Engineer: The target is a WSC domain-containing protein from Scleractinia, with the sequence: MKFFCFSTTASIQVAKGCYRDRSGSGRAMPDLLASYRKNGLDWSNLDETVIQKCRKEAEERGFKCFGIQFYGECWSGLNACDTYDKYGQSDECFCTSDVSLNSTFPKYQPSENCLGPVGGRWANFVYKLREV

The starting minibinder is: MTFFELAEEFFSKYPGITSVVKKMQLYAELEEILIEYASGDEDERDLAGLDLDDEELLNRLYSALYSALKEKGYDISEEDVKEFVSYILRNFR

Folding the sequences together gives this model.
């Protein structure tokens, strides 16, 4: 008896934090999967136009970690879950859901109020996909 | 401080720009322009390479920044653009 289920195996997206990266062969997350900065990025919805698109690119390649760098670059790699933190933590990441607020740009803080963070110029905001 | 924090601080004195989305988009564009003129290599993303003795390069930089700001509706002078560049170089090097 064959039974087809339309449920997909769920992976949860876990925020790992904000980490420094570098240019060249020493990149902590070495594979550029996509760049949305000049193609599809919507500053009013970075979750849908950057983060979830990057998640999909990583999932298609079987990568378990991905990072958002420079607001809209999707970085990863086969070993990215082991290497993402090799240059230490960074303070150059930003909350995306609070960007409609006042004159102060919402810098990332590890709290429930900071939704959908992304990295800045030389930081990856790192997400991990964990199977349930 | 990040570039976005410095830009927000510098441009807070300019009236009429209230859209956060427009400001973030503009600030990202200004950062990209500065990097392009400073490094010539987008992968380096480094402001330390800006040649302060190259007046032709600096004038092109000022013109590009001025055009981006005017396109977004900022009421800013070319002198204020030069002041912005100086502000960033003092605080973001």
């Amino acid at each position: 008896m064959k039974f087809f289920c339309f449920s997909t195996t769920a992976s949860i997206q876990v925020a790992k934090g904000c980490y420094r990266d570098r240019s060249g062969s020493g990149r902590a997350m070495p594979d550029l999967l996509a760049s949305y900065r000049k193609n599809g990025l919507d500053w009013s919805n970075l979750d849908e136009t950057v983060i979830q698109k990057c998640r999909k690119e990583a999932e298609e390649r079987g990568f378990k970690c991905f990072g958002i760098q420079f607001y809209g670059e999707c970085w990863s790699g086969l070993n990215a879950c082991d290497t993402y933190d090799k240059y230490g933590q960074s303070d150059e990441c930003f909350c995306t859901s609070d960007v409609s607020l006042n004159s102060t740009f919402p810098k990332y803080q590890p709290s429930e109020n900071c939704l959908g963070p992304v990295g800045g110029r030389w930081a990856n905001f790192v997400y991990k996909l964990r199977e349930v | 401080m990040t570039f976005f924090e410095l830009a927000e601080e510098f441009f807070s004195k300019y009236p009429g720009i209230t859209s956060v989305v427009k400001k973030m988009q503009l600030y990202a564009e200004l950062e990209e322009i500065l990097i392009e003129y400073a490094s010539g290599d987008e992968d380096e993303r480094d402001l330390a390479g800006l040649d302060l003795d190259d007046e032709e390069l600096l004038n092109r930089l000022y013109s590009a920044l001025y055009s981006a700001l005017k396109e977004k509706g900022y009421d800013i002078s070319e002198e204020d653009v030069k002041e912005f560049v100086s502000y960033i170089l003092r605080n973001f090097r």

Analyst: All structures and binding changes here are computed predictions, not measurements.

Engineer: What does M24→F do in the binder's second helix? The methionine rests against target W43 and F105.

Analyst: It is predicted to be neutral, so the starting design remains the incumbent. The phenylalanine only grazes W43, and its extra bulk seems to add nothing.

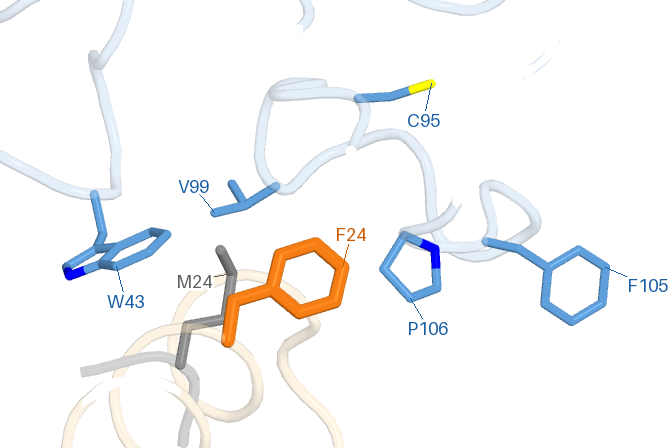
M24→F near target W43 and F105, with the old side chain gray, the new one orange and target residues blue. Only one of the repeated predictions is pictured each time, with dashes for its possible hydrogen bonds; the text goes by what most predictions agree on, which may be fewer bonds.

Engineer: What about the binder loop changes D43→E and R45→E? D43 skims target S23, R27 and W122. R45 forms a salt bridge with target E73, hydrogen-bonds to Q69 and lies against F70, R121 and W122.

Analyst: The pair is predicted to weaken binding greatly. E43 has no stable contact. E45 pairs with target R37 but puts a negative charge beside E73, a plausible penalty, though the two changes cannot be separated here.

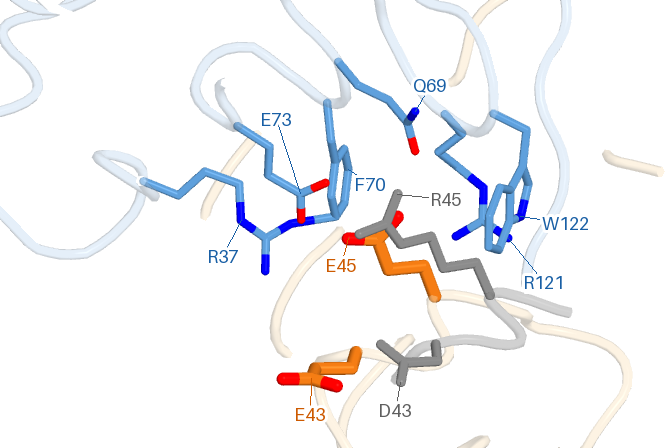
R45→E, made with D43→E, near target R37, F70 and E73.

Engineer: And D43→F alone, at that lightly touching loop position?

Analyst: Predicted binding is about the same. The ring reaches target L32 and W75, but this new hydrophobic contact brings no evident gain.

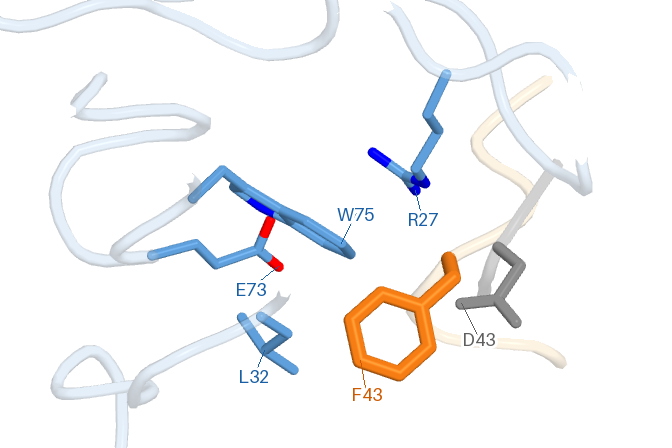
D43→F near target L32 and W75.

Engineer: In the binder's first helix, F4 sits against target W43, Y71 and F105. How does F4→L fare?

Analyst: It outperforms in silico and becomes the incumbent. Leucine keeps Y71 and F105 and touches F94 in place of W43, while binder E5 settles against target K107. A smaller, branched side chain may fit more easily among these rings.

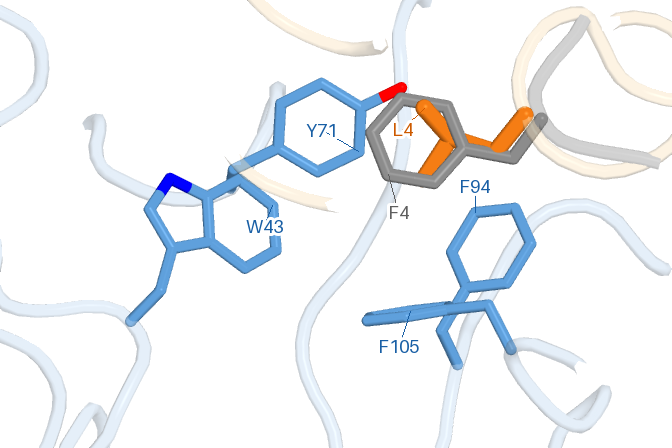
F4→L among target W43, Y71, F94 and F105.

Engineer: What happens with Q25→L and R45→N? Binder Q25 leans on target W43, and R45 has its network around target E73.

Analyst: The variant is predicted to bind far more weakly, and the model cannot place it with confidence. Losing arginine's charge and reach could matter, but so could the change at 25.

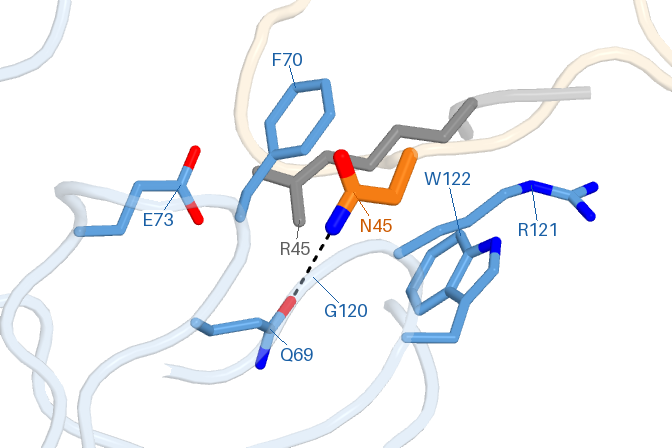
The R45→N change near target Q69, F70, E73 and W122.

Engineer: Suppose only R45→H changes, putting a ring where arginine meets target Q69, F70 and E73.

Analyst: That is predicted to impair binding severely. Histidine hydrogen-bonds to Q69 and E73 and still touches F70 and W122, but the salt bridge is gone. Being shorter and mostly uncharged, it probably substitutes poorly beside the acidic E73.

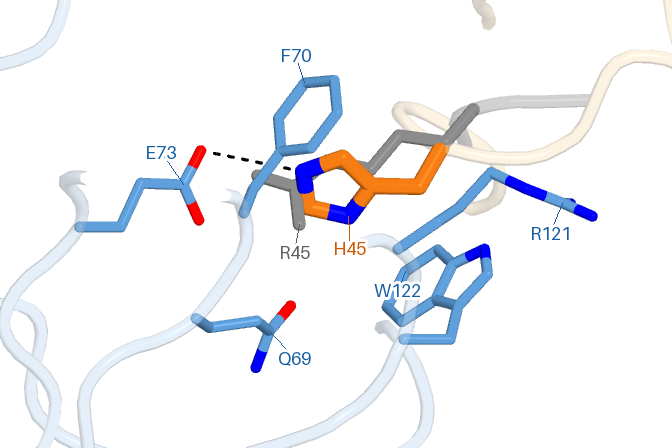
R45→H near target Q69, F70, E73 and W122.

Engineer: How about E31→I with L47→F? E31, in the binder's second helix, touches target F70, hydrogen-bonds to Y71 and pairs with R121. Binder loop residue L47 also rests on R121.

Analyst: This underperforms badly in silico, with no reliable binding arrangement. Isoleucine cannot make glutamate's polar bonds, although the larger residue at 47 may contribute too.

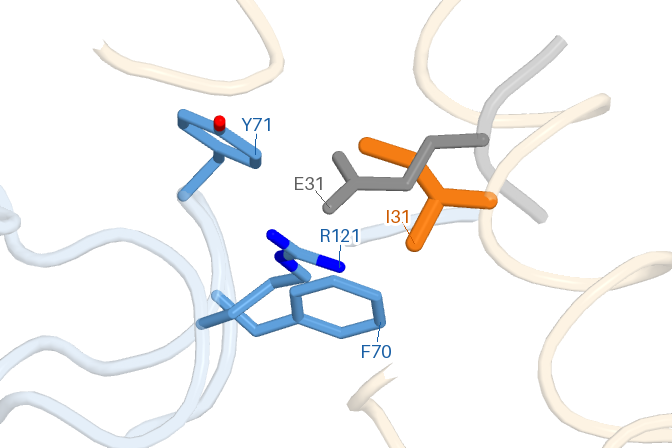
The E31→I change near target F70, Y71 and R121.

Engineer: What of T2→S with V21→A? Binder T2 contacts target E92 and F94, and V21, in the second helix, contacts target W43 and S44.

Analyst: Together they are predicted to strengthen binding, and both enter the incumbent alongside L4. S2 makes only glancing contact, while A21 keeps valine's partners. Binder L4 now reaches target W43, and E5 and E8 reach F105, although some contacts go, including E31's salt bridge to R121. Smaller side chains may let the helices reseat, but neither change can take sole credit.

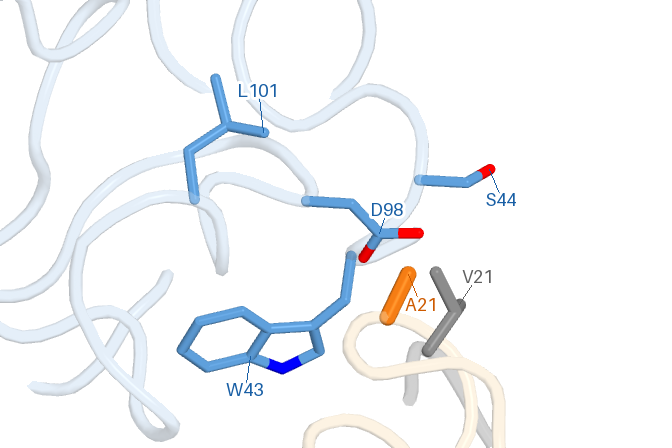
V21→A beside target W43 and S44.

Engineer: Binder R45 still pairs with target E73 in this incumbent. What does R45→H do here?

Analyst: It is predicted to be deleterious again. Histidine retains only its contact with target W122. Binder E31 regains its salt bridge to target R121, apparently without making up for arginine's lost network.

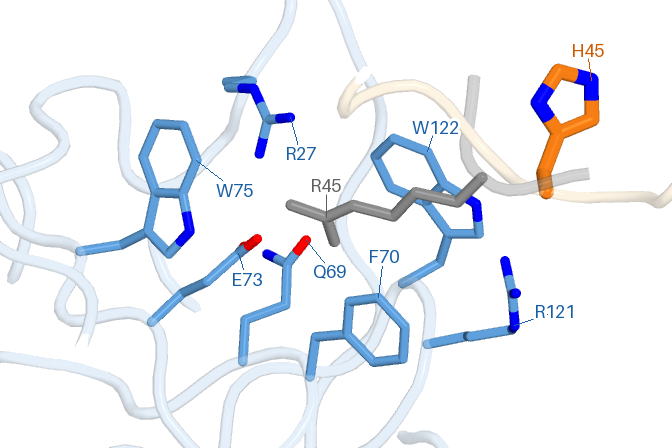
R45→H near target E73, R121 and W122.

Engineer: The binder's C-terminal residue makes a backbone hydrogen bond to target R121. What about R93→K?

Analyst: It is predicted to be neutral. Lysine just brushes R121, which suggests that this hydrogen bond is dispensable.

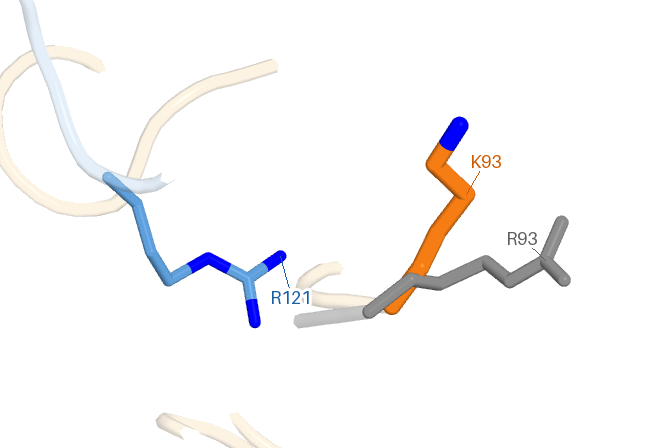
R93→K beside target R121.

Engineer: What follows from A21→K with E32→F in the second helix? A21 touches target W43 and S44, and E32 forms salt bridges with target R37 and K38.

Analyst: Predicted binding hardly moves, so the incumbent stays. K21 still touches W43, and F32 lies against target R37, L41, F70 and Y71. The new packing may offset the lost salt bridges, or the two changes may cancel out.

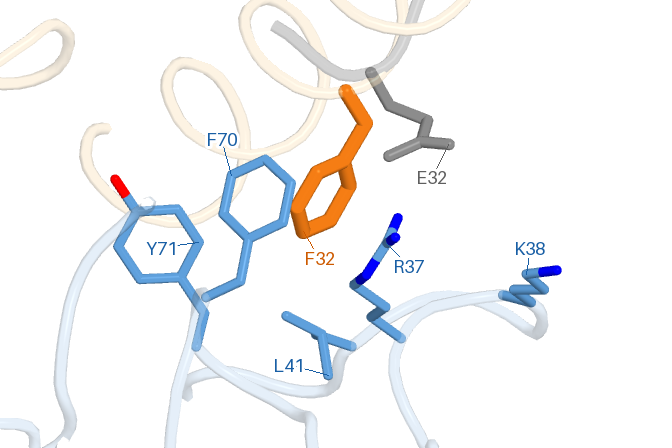
E32→F near target R37, K38, L41, F70 and Y71.

Engineer: And R45→E by itself, reversing the charge that faces target E73?

Analyst: It is predicted to bind more weakly. Only a backbone hydrogen bond to target R121 survives. Target R27 and R121 might seem to invite an acid, but pairing with E73 and packing along F70 and W122 appear to matter more.

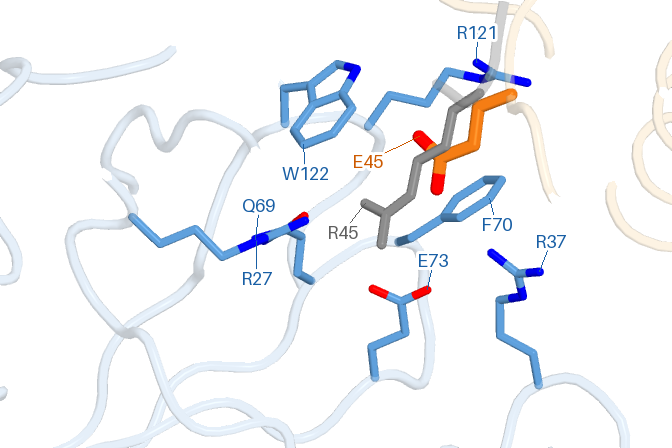
R45→E near target R27, F70, E73, R121 and W122.

Engineer: How does L4→F with R93→I compare? Binder L4 now touches target W43, Y71, F94 and F105, and R93 has its backbone bond to R121.

Analyst: The pair is predicted to be strongly deleterious. F4 touches the same rings, and I93 has no lasting contact. Those contacts do not explain so large a drop.

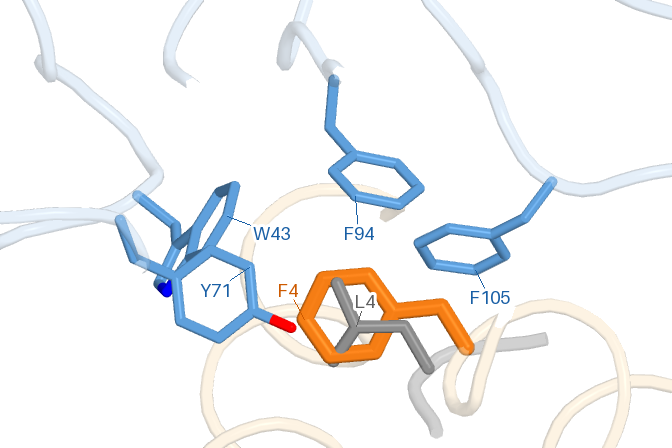
L4→F among target W43, Y71, F94 and F105.

Engineer: What about D43→S with E44→D in the binder loop? D43 now forms a salt bridge with target R27, while E44 skims R121 and W122.

Analyst: The predicted effect is neutral. Neither new residue holds a contact, so the R27 salt bridge seems to contribute little.

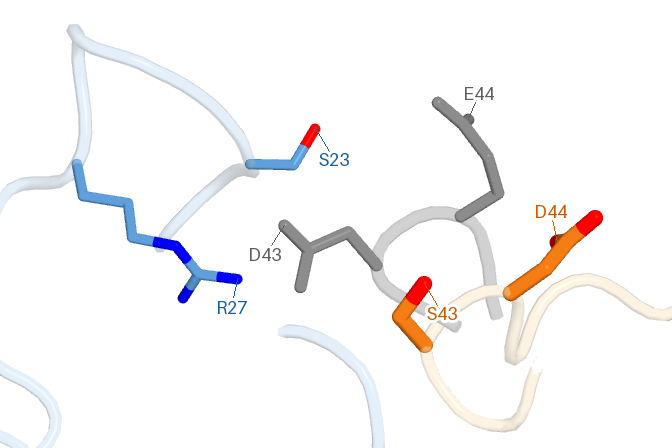
D43→S and E44→D near target S23 and R27.

Engineer: What does L4→F do alone, where leucine sits among the target's aromatic rings?

Analyst: It underperforms in silico. Phenylalanine keeps only target F105, and binder E5 no longer lies against K107. This supports a preference for leucine's shape, and the steeper fall with R93→I hints that isoleucine adds a cost.

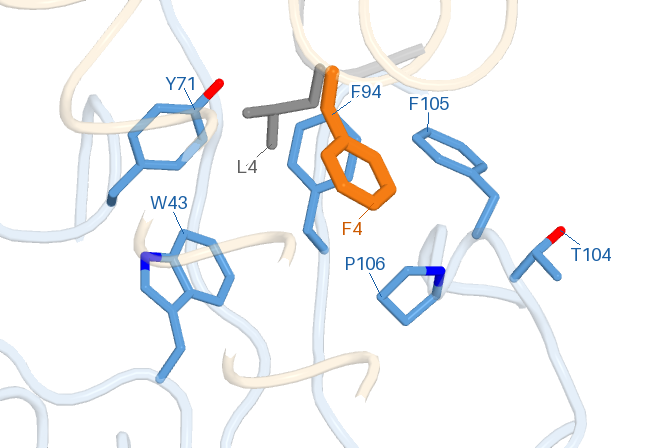
L4→F near target W43, Y71, F94 and F105.

Engineer: Binder M24 now contacts target W43, F105 and P106. How does M24→L fare?

Analyst: It is predicted to weaken binding. Leucine keeps those partners, but binder L4 loses W43, and Q25 loses its hydrogen bonds to the backbone of target L41 and W43. Since phenylalanine was tolerated in the starting design, the cause may be leucine's particular shape shifting its neighbors.

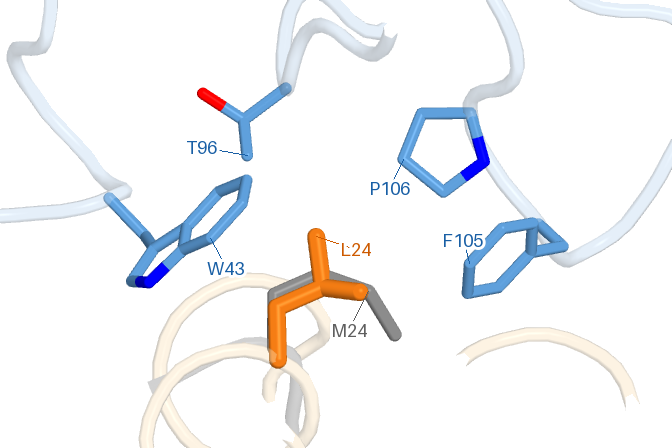
M24→L near target W43, F105 and P106.

Engineer: And E31→R? The binder's glutamate rests on target F70 and Y71 and hydrogen-bonds to Y71.

Analyst: It is predicted to impair binding drastically, leaving no trustworthy placement. Arginine probably disrupts the Y71 bond and brings positive charge near target R121.

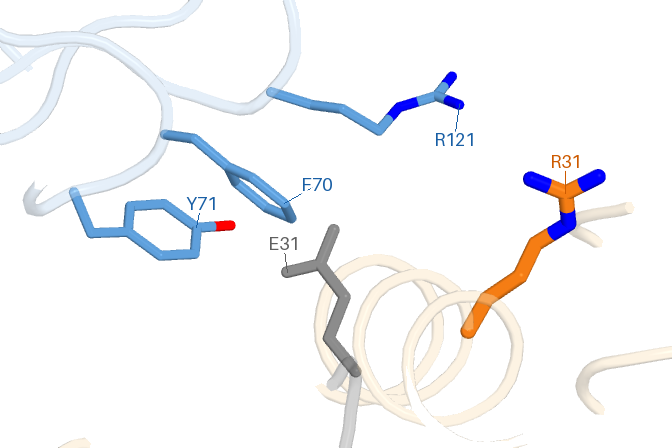
E31→R near target F70, Y71 and R121, with the variant laid onto the earlier design's pose.

Engineer: Which design is best overall?

Analyst: The incumbent carrying T2→S, F4→L and V21→A is predicted to bind far more tightly than the start, with a confidently modelled interface. Its sequence is: MSFLELAEEFFSKYPGITSVAKKMQLYAELEEILIEYASGDEDERDLAGLDLDDEELLNRLYSALYSALKEKGYDISEEDVKEFVSYILRNFR

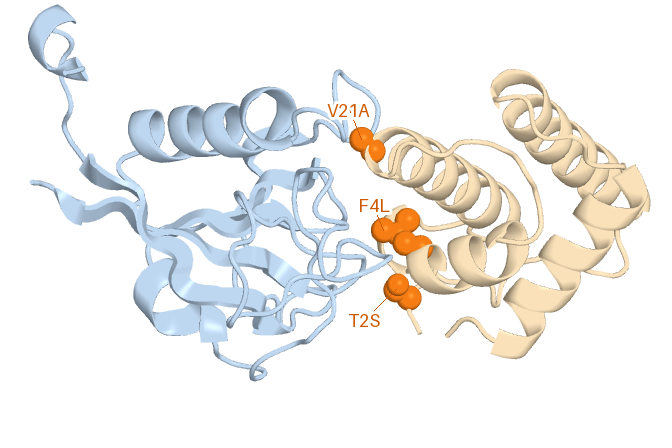
The final complex, with the target pale blue, the binder pale orange and side chains that differ from the start as orange spheres.

Engineer: What does this target want from a binder?

Analyst: The predictions favor well-fitted hydrophobic side chains against the target's aromatic patch of W43, Y71, F94 and F105: leucine at binder position 4 and methionine at 24. They also favor serine at 2 with alanine at 21, though only as a pair.

The polar anchors appear to be binder R45, which pairs with target E73 and lies along F70 and W122, and binder E31, which hydrogen-bonds to target Y71. Binder Q25 adds bonds to the target backbone, though it is never changed alone. Positions 43 and 44 look tolerant, and 93 accepts lysine.

The predictions argue against replacing R45, reversing the charge at 31, or using phenylalanine at 4 or leucine at 24. Extra aromatic contact at 32 or 43 brings no predicted gain.